Mutating a minibinder against a Micromonospora DUF1876 protein

A methionine lies exposed on a strand of the DUF1876 domain-containing protein from Micromonospora, with an alanine and a valine beside it and charged residues around them. This is the site for a 64-residue minibinder. All structures and binding effects described here are computed, and none is measured.

Target sequence: MGKTWGVAVEYQGVPVEYPEDGSIDERVELASMTVDGESKTRITASVAAETEEQAREIGAAGIAELARSLRLPAEPVRVLVTD

Starting binder sequence: RRRLKRLLYNLFAEFLEDYDDFFVDESDFELYPDEESGVIKLSGTVYDKNGNPVPATLERYRRR

Folding the sequences together gives this model.
């Protein structure tokens, strides 16, 4: 029986074009923060997997696809997995 | 609205942990929800370690 993991990927900057209402999967959270002109964007996904490694792989791949469509940088600054 | 502000403030505080020592207080922030656009904005002021006010915003996209 697998468990649910939280996978978050952070990027420098903000989306070039914000998604329309309802276009984001319910298992996904998208948030941006700007402090003193410096911006970061975090995308978090709920992932069902048996192991942390599986969750990271599944989540990172799905998040990278979304990040690309939003024109975020290809190289993330941080990847986090929580259980 | 109080519950939503708390949730967004907690997310903001989590983000801020990656920055040098800023001081934050939830009372310095206001919530600007726009449910039709799918964006909820938390906006306010944080203070750096010298006490200087710095503008800060968090924008969260509504989940389906």
């Amino acid at each position: 029986m697998g468990k649910t993991w939280g996978v978050a990927v952070e990027y420098q900057g903000v989306p070039v074009e914000y998604p329309e209402d309802g276009s984001i999967d319910e298992r996904v959270e998208l948030a941006s923060m700007t402090v003193d002109g410096e911006s970061k964007t975090r995308i978090t996904a709920s992932v069902a997997a048996e192991t942390e490694e599986q969750a990271r792989e599944i989540g990172a791949a799905g998040i990278a696809e979304l990040a690309r469509s939003l024109r975020l940088p290809a190289e993330p600054v941080r990847v986090l997995v929580t259980d | 609205r109080r519950r939503l502000k708390r949730l967004l403030y907690n997310l903001f505080a989590e983000f801020l942990e990656d920055y040098d020592d800023f001081f934050v207080d939830e009372s310095d922030f206001e919530l600007y929800p726009d449910e039709e656009s799918g964006v909820i904005k938390l906006s306010g002021t944080v203070y750096d370690k010298n006490g200087n006010p710095v503008p800060a915003t968090l924008e969260r996209y509504r989940r389906r």

In the starting model, the binder's third strand pairs with the target through backbone hydrogen bonds to Leu30, Ser32, Thr34 and Asp36. Its first helix and the following loop cover the target's methionine, Met33, and reach Lys40, Arg42 and Arg78. Each round mutates the baseline, the best binder so far, and is compared with it.

Round 1 tries Phe22→Met + Ala56→Leu + Tyr61→Met, and the modelled interaction gets weaker. On the binder's third strand, Met61 keeps the backbone bond to target Leu30 but gives up the tyrosine's packing against target Tyr18 and Leu30. Binder Leu56 gains contact with target Met33 and Val35, and Met22 still meets that valine, while Phe12 loses it. The missing ring at 61 is one plausible cause.

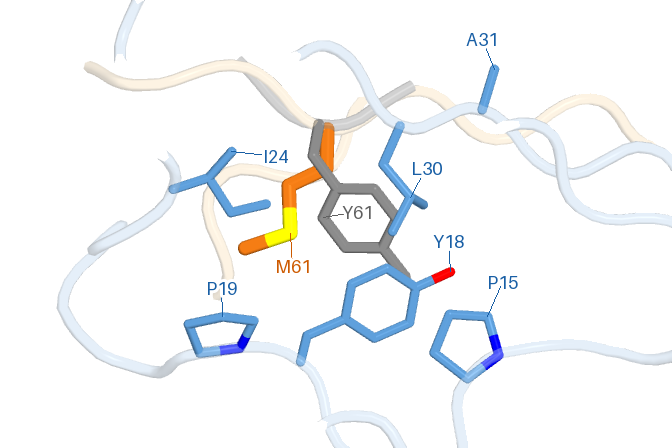
Binder Tyr61→Met, with the old side chain in gray, the new one in orange and target residues including Tyr18, Pro19, Ile24 and Leu30 in blue. Here and below, any dashes link polar atoms that lie close in one sampled model; the text goes by what most predictions agree on, which may be fewer bonds.

In round 2, Leu11→Trp + Asp18→Glu + Arg64→Met is predicted to bind far worse. The variant cannot be placed reliably on the target. Of the replaced binder residues, only loop residue Asp18 is well engaged in the baseline, forming salt bridges with target Lys40 and Arg78. A longer acid might upset them, or tryptophan might crowd the helix face.

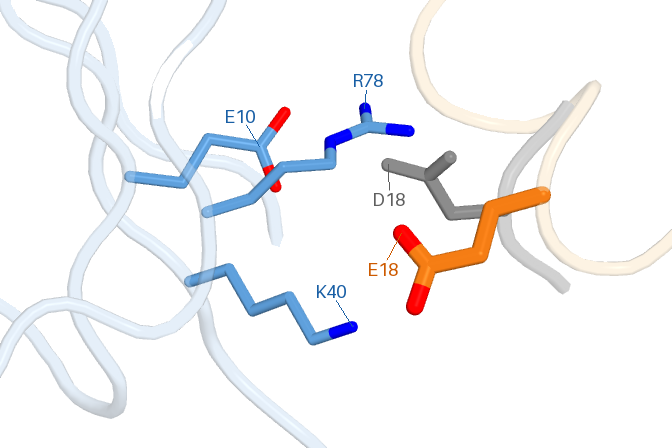
Binder Asp18→Glu beside target Glu10, Lys40 and Arg78.

Round 3 brings Phe12→Arg + Ala56→Arg + Arg62→Val, which is far inferior by the score. No dependable complex emerges. In the baseline, binder Phe12 rests on target Met33 and Val35, and binder Ala56 lies near the same valine, so the arginines probably put charge where it has no partner.

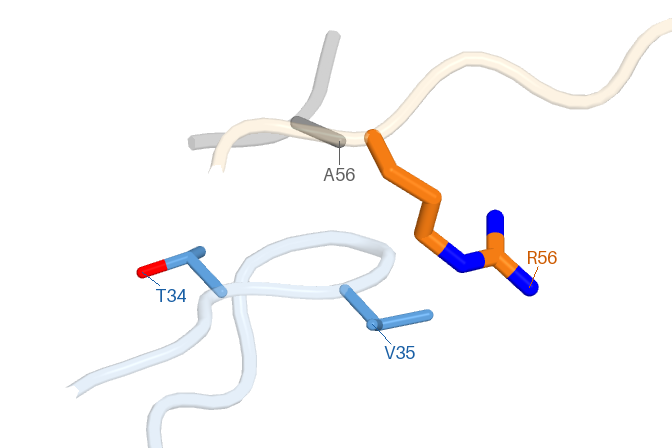
Binder Ala56→Arg near target Thr34 and Val35.

With Phe15→Met in round 4, the modelled interface improves. This binder helix position keeps its packing with target Met33, Thr41 and Arg42, leaves Ala31, and gains both packing and a backbone hydrogen bond with Lys40. Binder Glu14 and Glu17 also engage target Arg78. A flexible, unbranched side chain may let the helix settle better than a rigid ring does. Met15 enters the baseline.

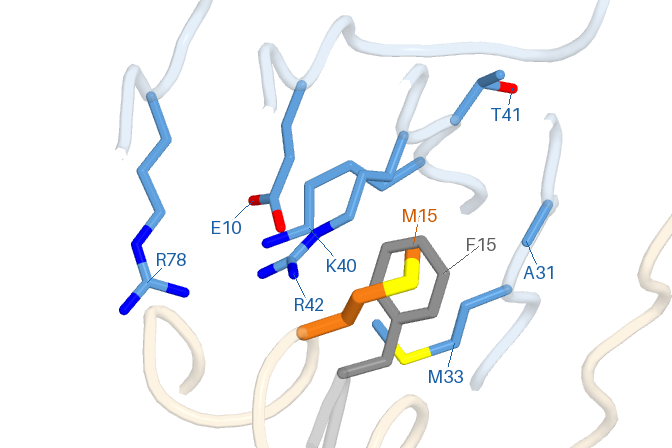
Binder Phe15→Met among target Ala31, Met33, Lys40, Thr41 and Arg42.

Round 5, Glu14→Ser + Arg60→Leu, leaves predicted binding about the same. On the binder helix, Ser14 replaces the salt bridge to target Arg42 with a hydrogen bond, while strand position 60 shifts its packing from target Ala31 to Glu29. These look like roughly even exchanges, and neither is kept.

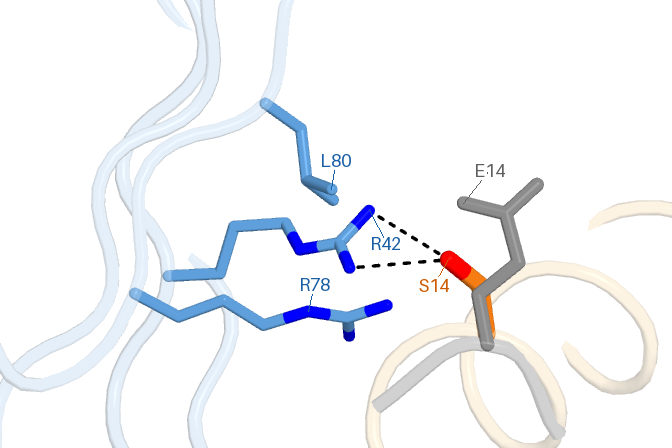
Binder Glu14→Ser with target Arg42, Arg78 and Leu80.

Round 6 tests Phe22→Trp + Arg64→Tyr and comes out about level by the score. Binder Trp22 rests against target Val35 as phenylalanine does, and the terminal Tyr64 only grazes the target loop around Ile24. Binder Tyr19 loses its packing with target Lys40. The larger rings find no substantial new partner, and the baseline stands.

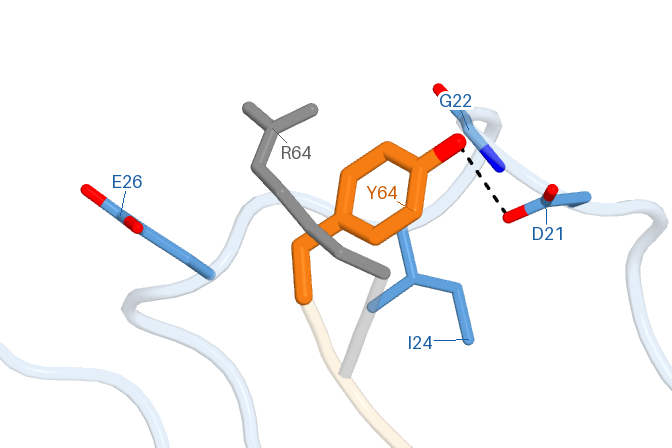
Binder Arg64→Tyr near target Asp21, Gly22, Ile24 and Glu26.

Under Phe12→Tyr + Glu14→Trp + Ala56→Leu in round 7, the modelled interface deteriorates sharply. Binder Tyr12 no longer holds target Met33 and Val35, although Leu56 reaches the valine. Binder Trp14 lies against target Ala31 and Arg42, but the salt bridge to Arg42 and the bond to Arg78 are gone, and binder Met15 parts from target Lys40. The pattern suggests that added bulk unseats the helix.

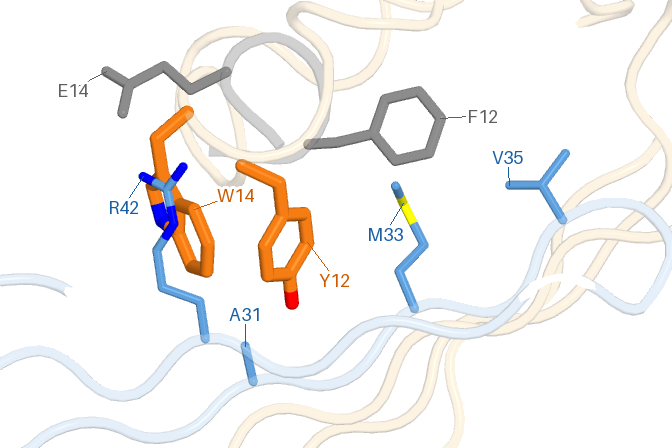
Binder Glu14→Trp and Phe12→Tyr with target Ala31, Met33, Val35 and Arg42.

Round 8 combines Met15→Glu + Leu16→Pro + Phe22→Leu, and the design is predicted to bind much worse. Its placement is too uncertain to read contacts from. Binder Met15 and Leu16 both touch target Met33 in the baseline. Glutamate would bring charge to that nonpolar contact, and proline, lacking an amide hydrogen, could distort the helix.

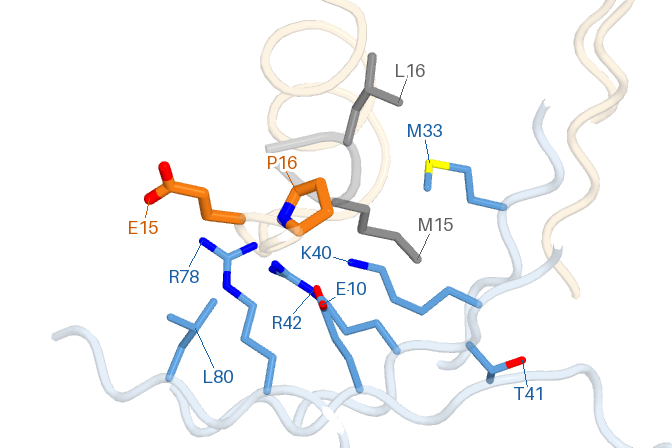
Binder Met15→Glu and Leu16→Pro, laid onto the baseline's pose, with target Met33, Lys40, Thr41 and Arg42.

In round 9, Met15→Trp + Leu16→Ala + Val46→Ala is inferior by the score. Binder Trp15 spreads onto target Ala31 and Ser32 but lacks the backbone bond to Lys40, and binder Glu14 loses its links to target Arg42 and Arg78. Binder Ala16 falls short of target Met33, while Ala46, on the second strand, gives up only a marginal contact. Broader coverage at one position apparently fails to repay the losses around it.

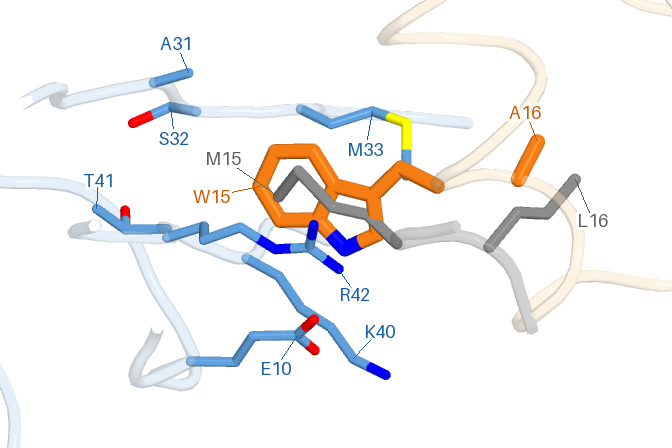
Binder Met15→Trp and Leu16→Ala against target Ala31, Ser32, Met33, Lys40 and Arg42.

Round 10 introduces Tyr19→Trp + Arg62→Ile, and the modelled interaction gets stronger. In the loop after the binder helix, Trp19 retains target Met33 and Lys40 and extends to Val35, Glu38 and Ser39. Binder Glu14 adds packing with target Arg42, and binder Glu59 hydrogen bonds to target Tyr18. Position 62 has no lasting contact either way, so the broad indole ring is the likelier contributor, though it is not tested alone. Both mutations carry forward.

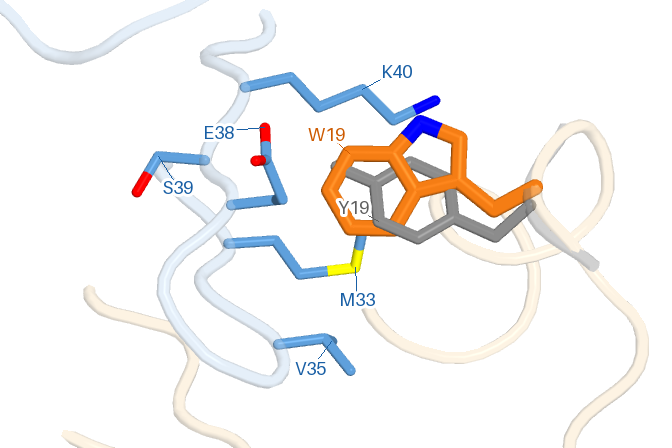
Binder Tyr19→Trp with target Met33, Val35, Glu38, Ser39 and Lys40.

With Leu16→Met + Tyr61→Lys, the round 11 design is predicted to bind worse. Binder Met16 preserves the contact with target Met33. Binder Lys61 maintains the strand pairing but loses the ring's packing against target Tyr18, Pro19, Ile24 and Leu30. As in round 1, a slender side chain seems a poor substitute in this largely nonpolar corner.

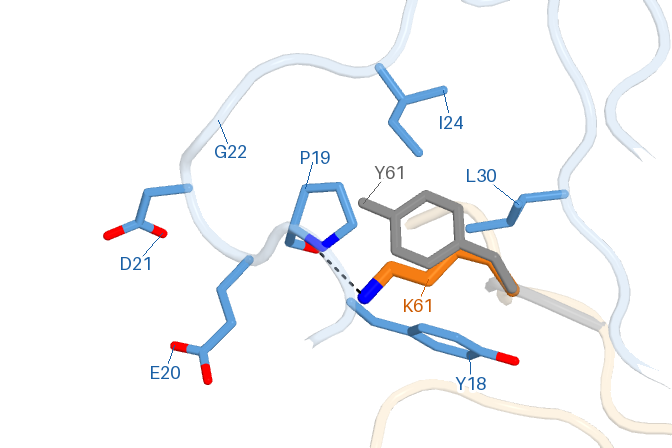
Binder Tyr61→Lys beside target Tyr18, Pro19, Glu20, Ile24 and Leu30.

Round 12 makes the single mutation Tyr9→Phe, with essentially no change in the modelled interaction. Neither ring at this binder helix position engages the target consistently, so the hydroxyl appears to matter little. Tyr9 stays.

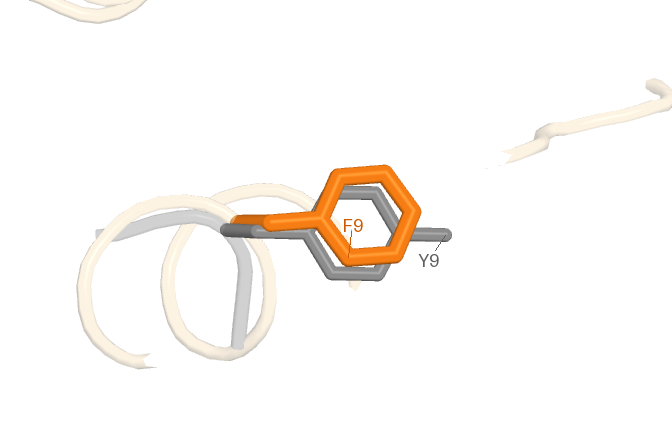
Binder Tyr9→Phe, with no target residue near enough to draw.

After Arg63→Ile in round 13, the modelled interface deteriorates. This residue in the binder's tail moves its contact from target Glu26 to Ile24, and binder Glu59 loses its hydrogen bond to target Tyr18. The target loop here is acidic, so a long, positive side chain may suit it even without a defined salt bridge.

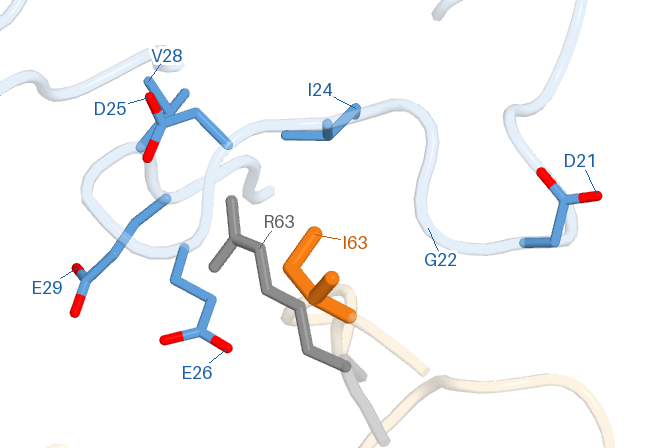
Binder Arg63→Ile near target Asp21, Ile24, Asp25 and Glu26.

Round 14 tries Phe22→Tyr, and predicted binding holds about steady. Either ring in this binder loop leans on target Val35, and the hydroxyl gains no partner. The baseline is unchanged.

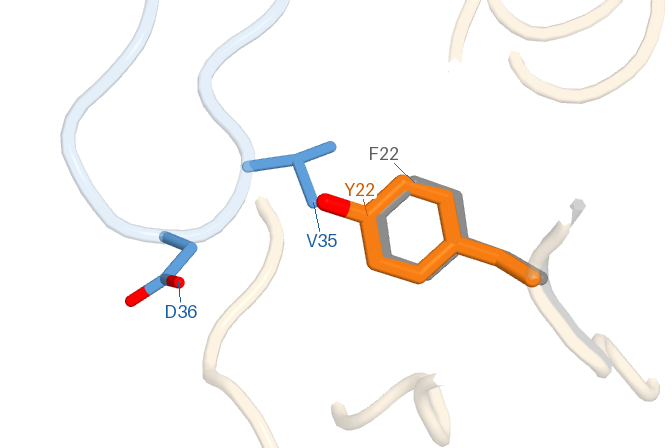
Binder Phe22→Tyr beside target Val35 and Asp36.

In round 15, Met15→Gln + Arg63→Leu makes the modelled interaction much weaker. Binder Gln15 still touches target Met33 and Arg42 but loses Lys40, and binder Leu11 and Glu14 shed their packing with target Arg42. Binder Leu63 trades target Glu26 for Ile24, as isoleucine does in round 13. Glutamine is close to methionine in length, so its polarity may be the problem, though the tail mutation probably shares the cost.

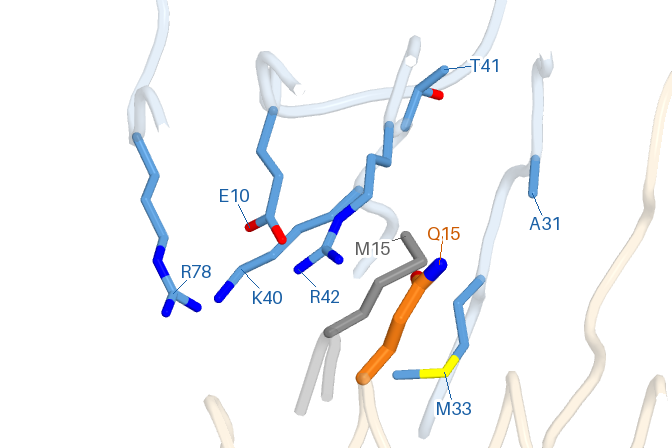
Binder Met15→Gln among target Met33, Lys40, Arg42 and Arg78.

Round 16 applies Arg1→Ser + Phe22→Tyr + Glu59→Asp, and the result is superior by the score. Binder position 1 remains out of steady contact, and Tyr22, neutral alone in round 14, stays on target Val35. On the binder strand, Asp59 keeps its backbone bond to target Ser32 but drops the hydrogen bond to target Tyr18. Binder Tyr61 gains packing with target Pro15 and a hydrogen bond to Ser32. The shorter acid may leave the ring room to settle, but the contacts do not establish the cause. All three mutations join the baseline.

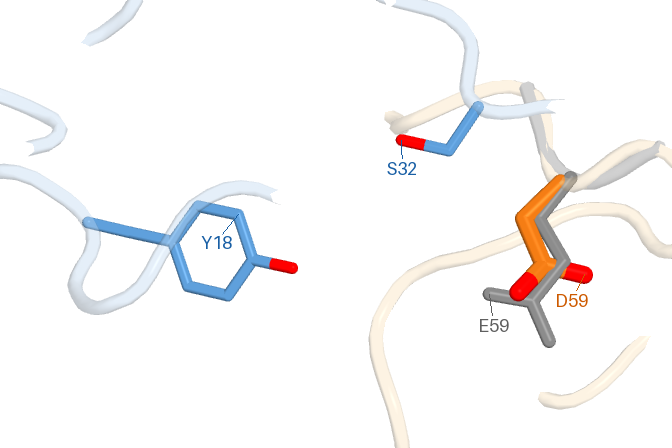
Binder Glu59→Asp with target Tyr18 and Ser32.

For round 17, the mutations are Glu14→Val + Arg60→Asp + Tyr61→His, and the modelled interface deteriorates greatly. Binder Val14 cannot form the salt bridge to target Arg42, and binder Asp60 loses the one to target Glu29 while bringing negative charge to an acidic region. Binder His61 preserves much of the tyrosine's packing but loses target Pro15 and a hydrogen bond to Tyr18. Poorer charge pairing plausibly contributes, although round 5 tolerates other replacements at 14 and 60.

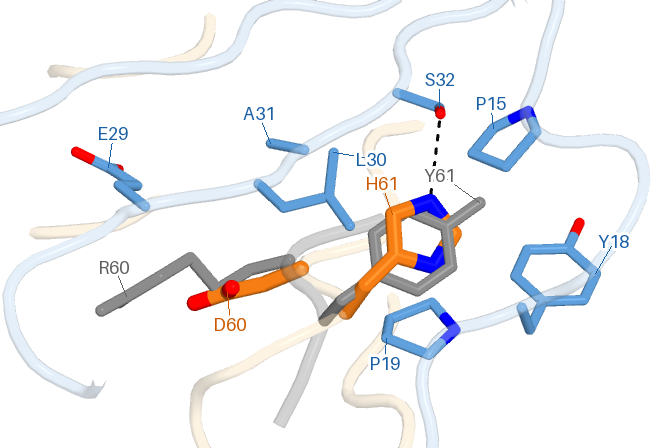
Binder Tyr61→His and Arg60→Asp with target Pro15, Tyr18, Glu29, Leu30 and Ser32.

Round 18, Met15→Gln + Ala56→Ile + Leu58→Tyr, is predicted to bind far worse. Binder Gln15 again loses target Lys40. On the binder strand, Ile56 gains target Met33 and Val35, and Tyr58 adds target Ala31. Binder Asp18 picks up a salt bridge to target Arg42, but Leu11, Phe12 and Glu14 on the binder helix all lose packing. The bulkier strand residues may compete with the helix for the same surface.

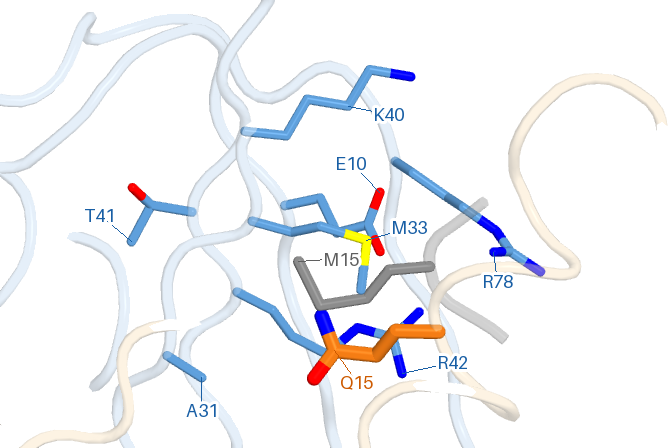
Binder Met15→Gln with target Ala31, Met33, Lys40, Thr41 and Arg42.

Round 19 tests Arg64→Lys, which roughly ties with the baseline by the score. The binder's last residue goes from no regular contact to brushing target Glu20, Gly22 and Ser23, apparently too lightly to matter. Arg64 is retained.

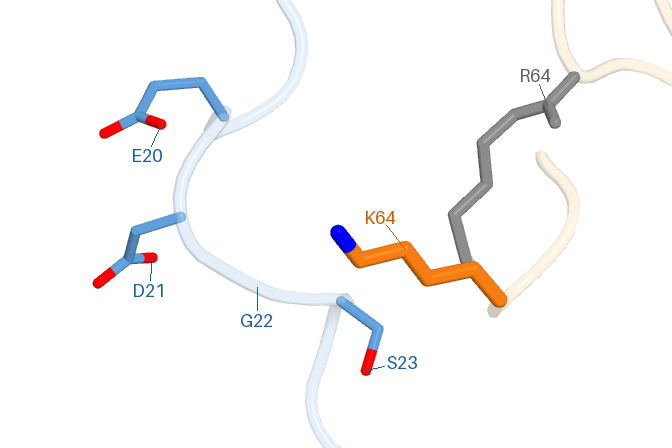
Binder Arg64→Lys near target Glu20, Asp21, Gly22 and Ser23.

The best design overall is the one from round 16, carrying Arg1→Ser + Phe15→Met + Tyr19→Trp + Phe22→Tyr + Glu59→Asp + Arg62→Ile. It is predicted to bind far better than the starting binder, and its interface is modelled with confidence.

Final binder sequence: SRRLKRLLYNLFAEMLEDWDDYFVDESDFELYPDEESGVIKLSGTVYDKNGNPVPATLDRYIRR

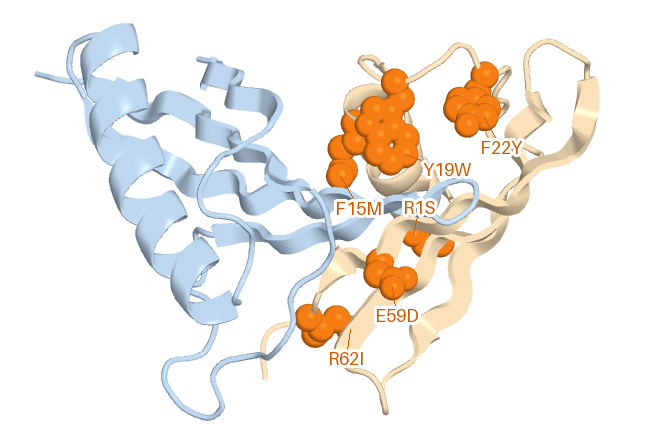
The whole final complex, with the target in pale blue, the binder in pale orange and the side chains that differ from the start as orange spheres.

Against this target, the predictions favor a binder strand paired along target Leu30 to Asp36, with nonpolar side chains covering target Met33 and Val35. Binder Phe12, Met15, Leu16, Trp19 and Leu58 supply that cover, together with an aromatic residue at 22, whose exact identity seems unimportant. Methionine at 15 has the clearest support, from a single mutation, while tryptophan at 19 is supported as part of a pair. Further along the strand, the favored designs keep binder Tyr61 against target Tyr18 and Leu30. Around the rim they match charges, with binder Glu14, Glu17 and Asp18 facing the target's Lys40, Arg42 and Arg78 cluster, and binder Arg60 and Arg63 facing target Glu29 and Glu26.

The predictions disfavor replacing binder Arg63 with a branched nonpolar residue. On the less direct evidence of combined mutations, they also argue against polar or bulky residues at binder position 15, charge over the nonpolar patch, proline in the helix, enlarging Ala56 and removing the ring at 61. They favor side chains that add contact while leaving their neighbors' contacts in place.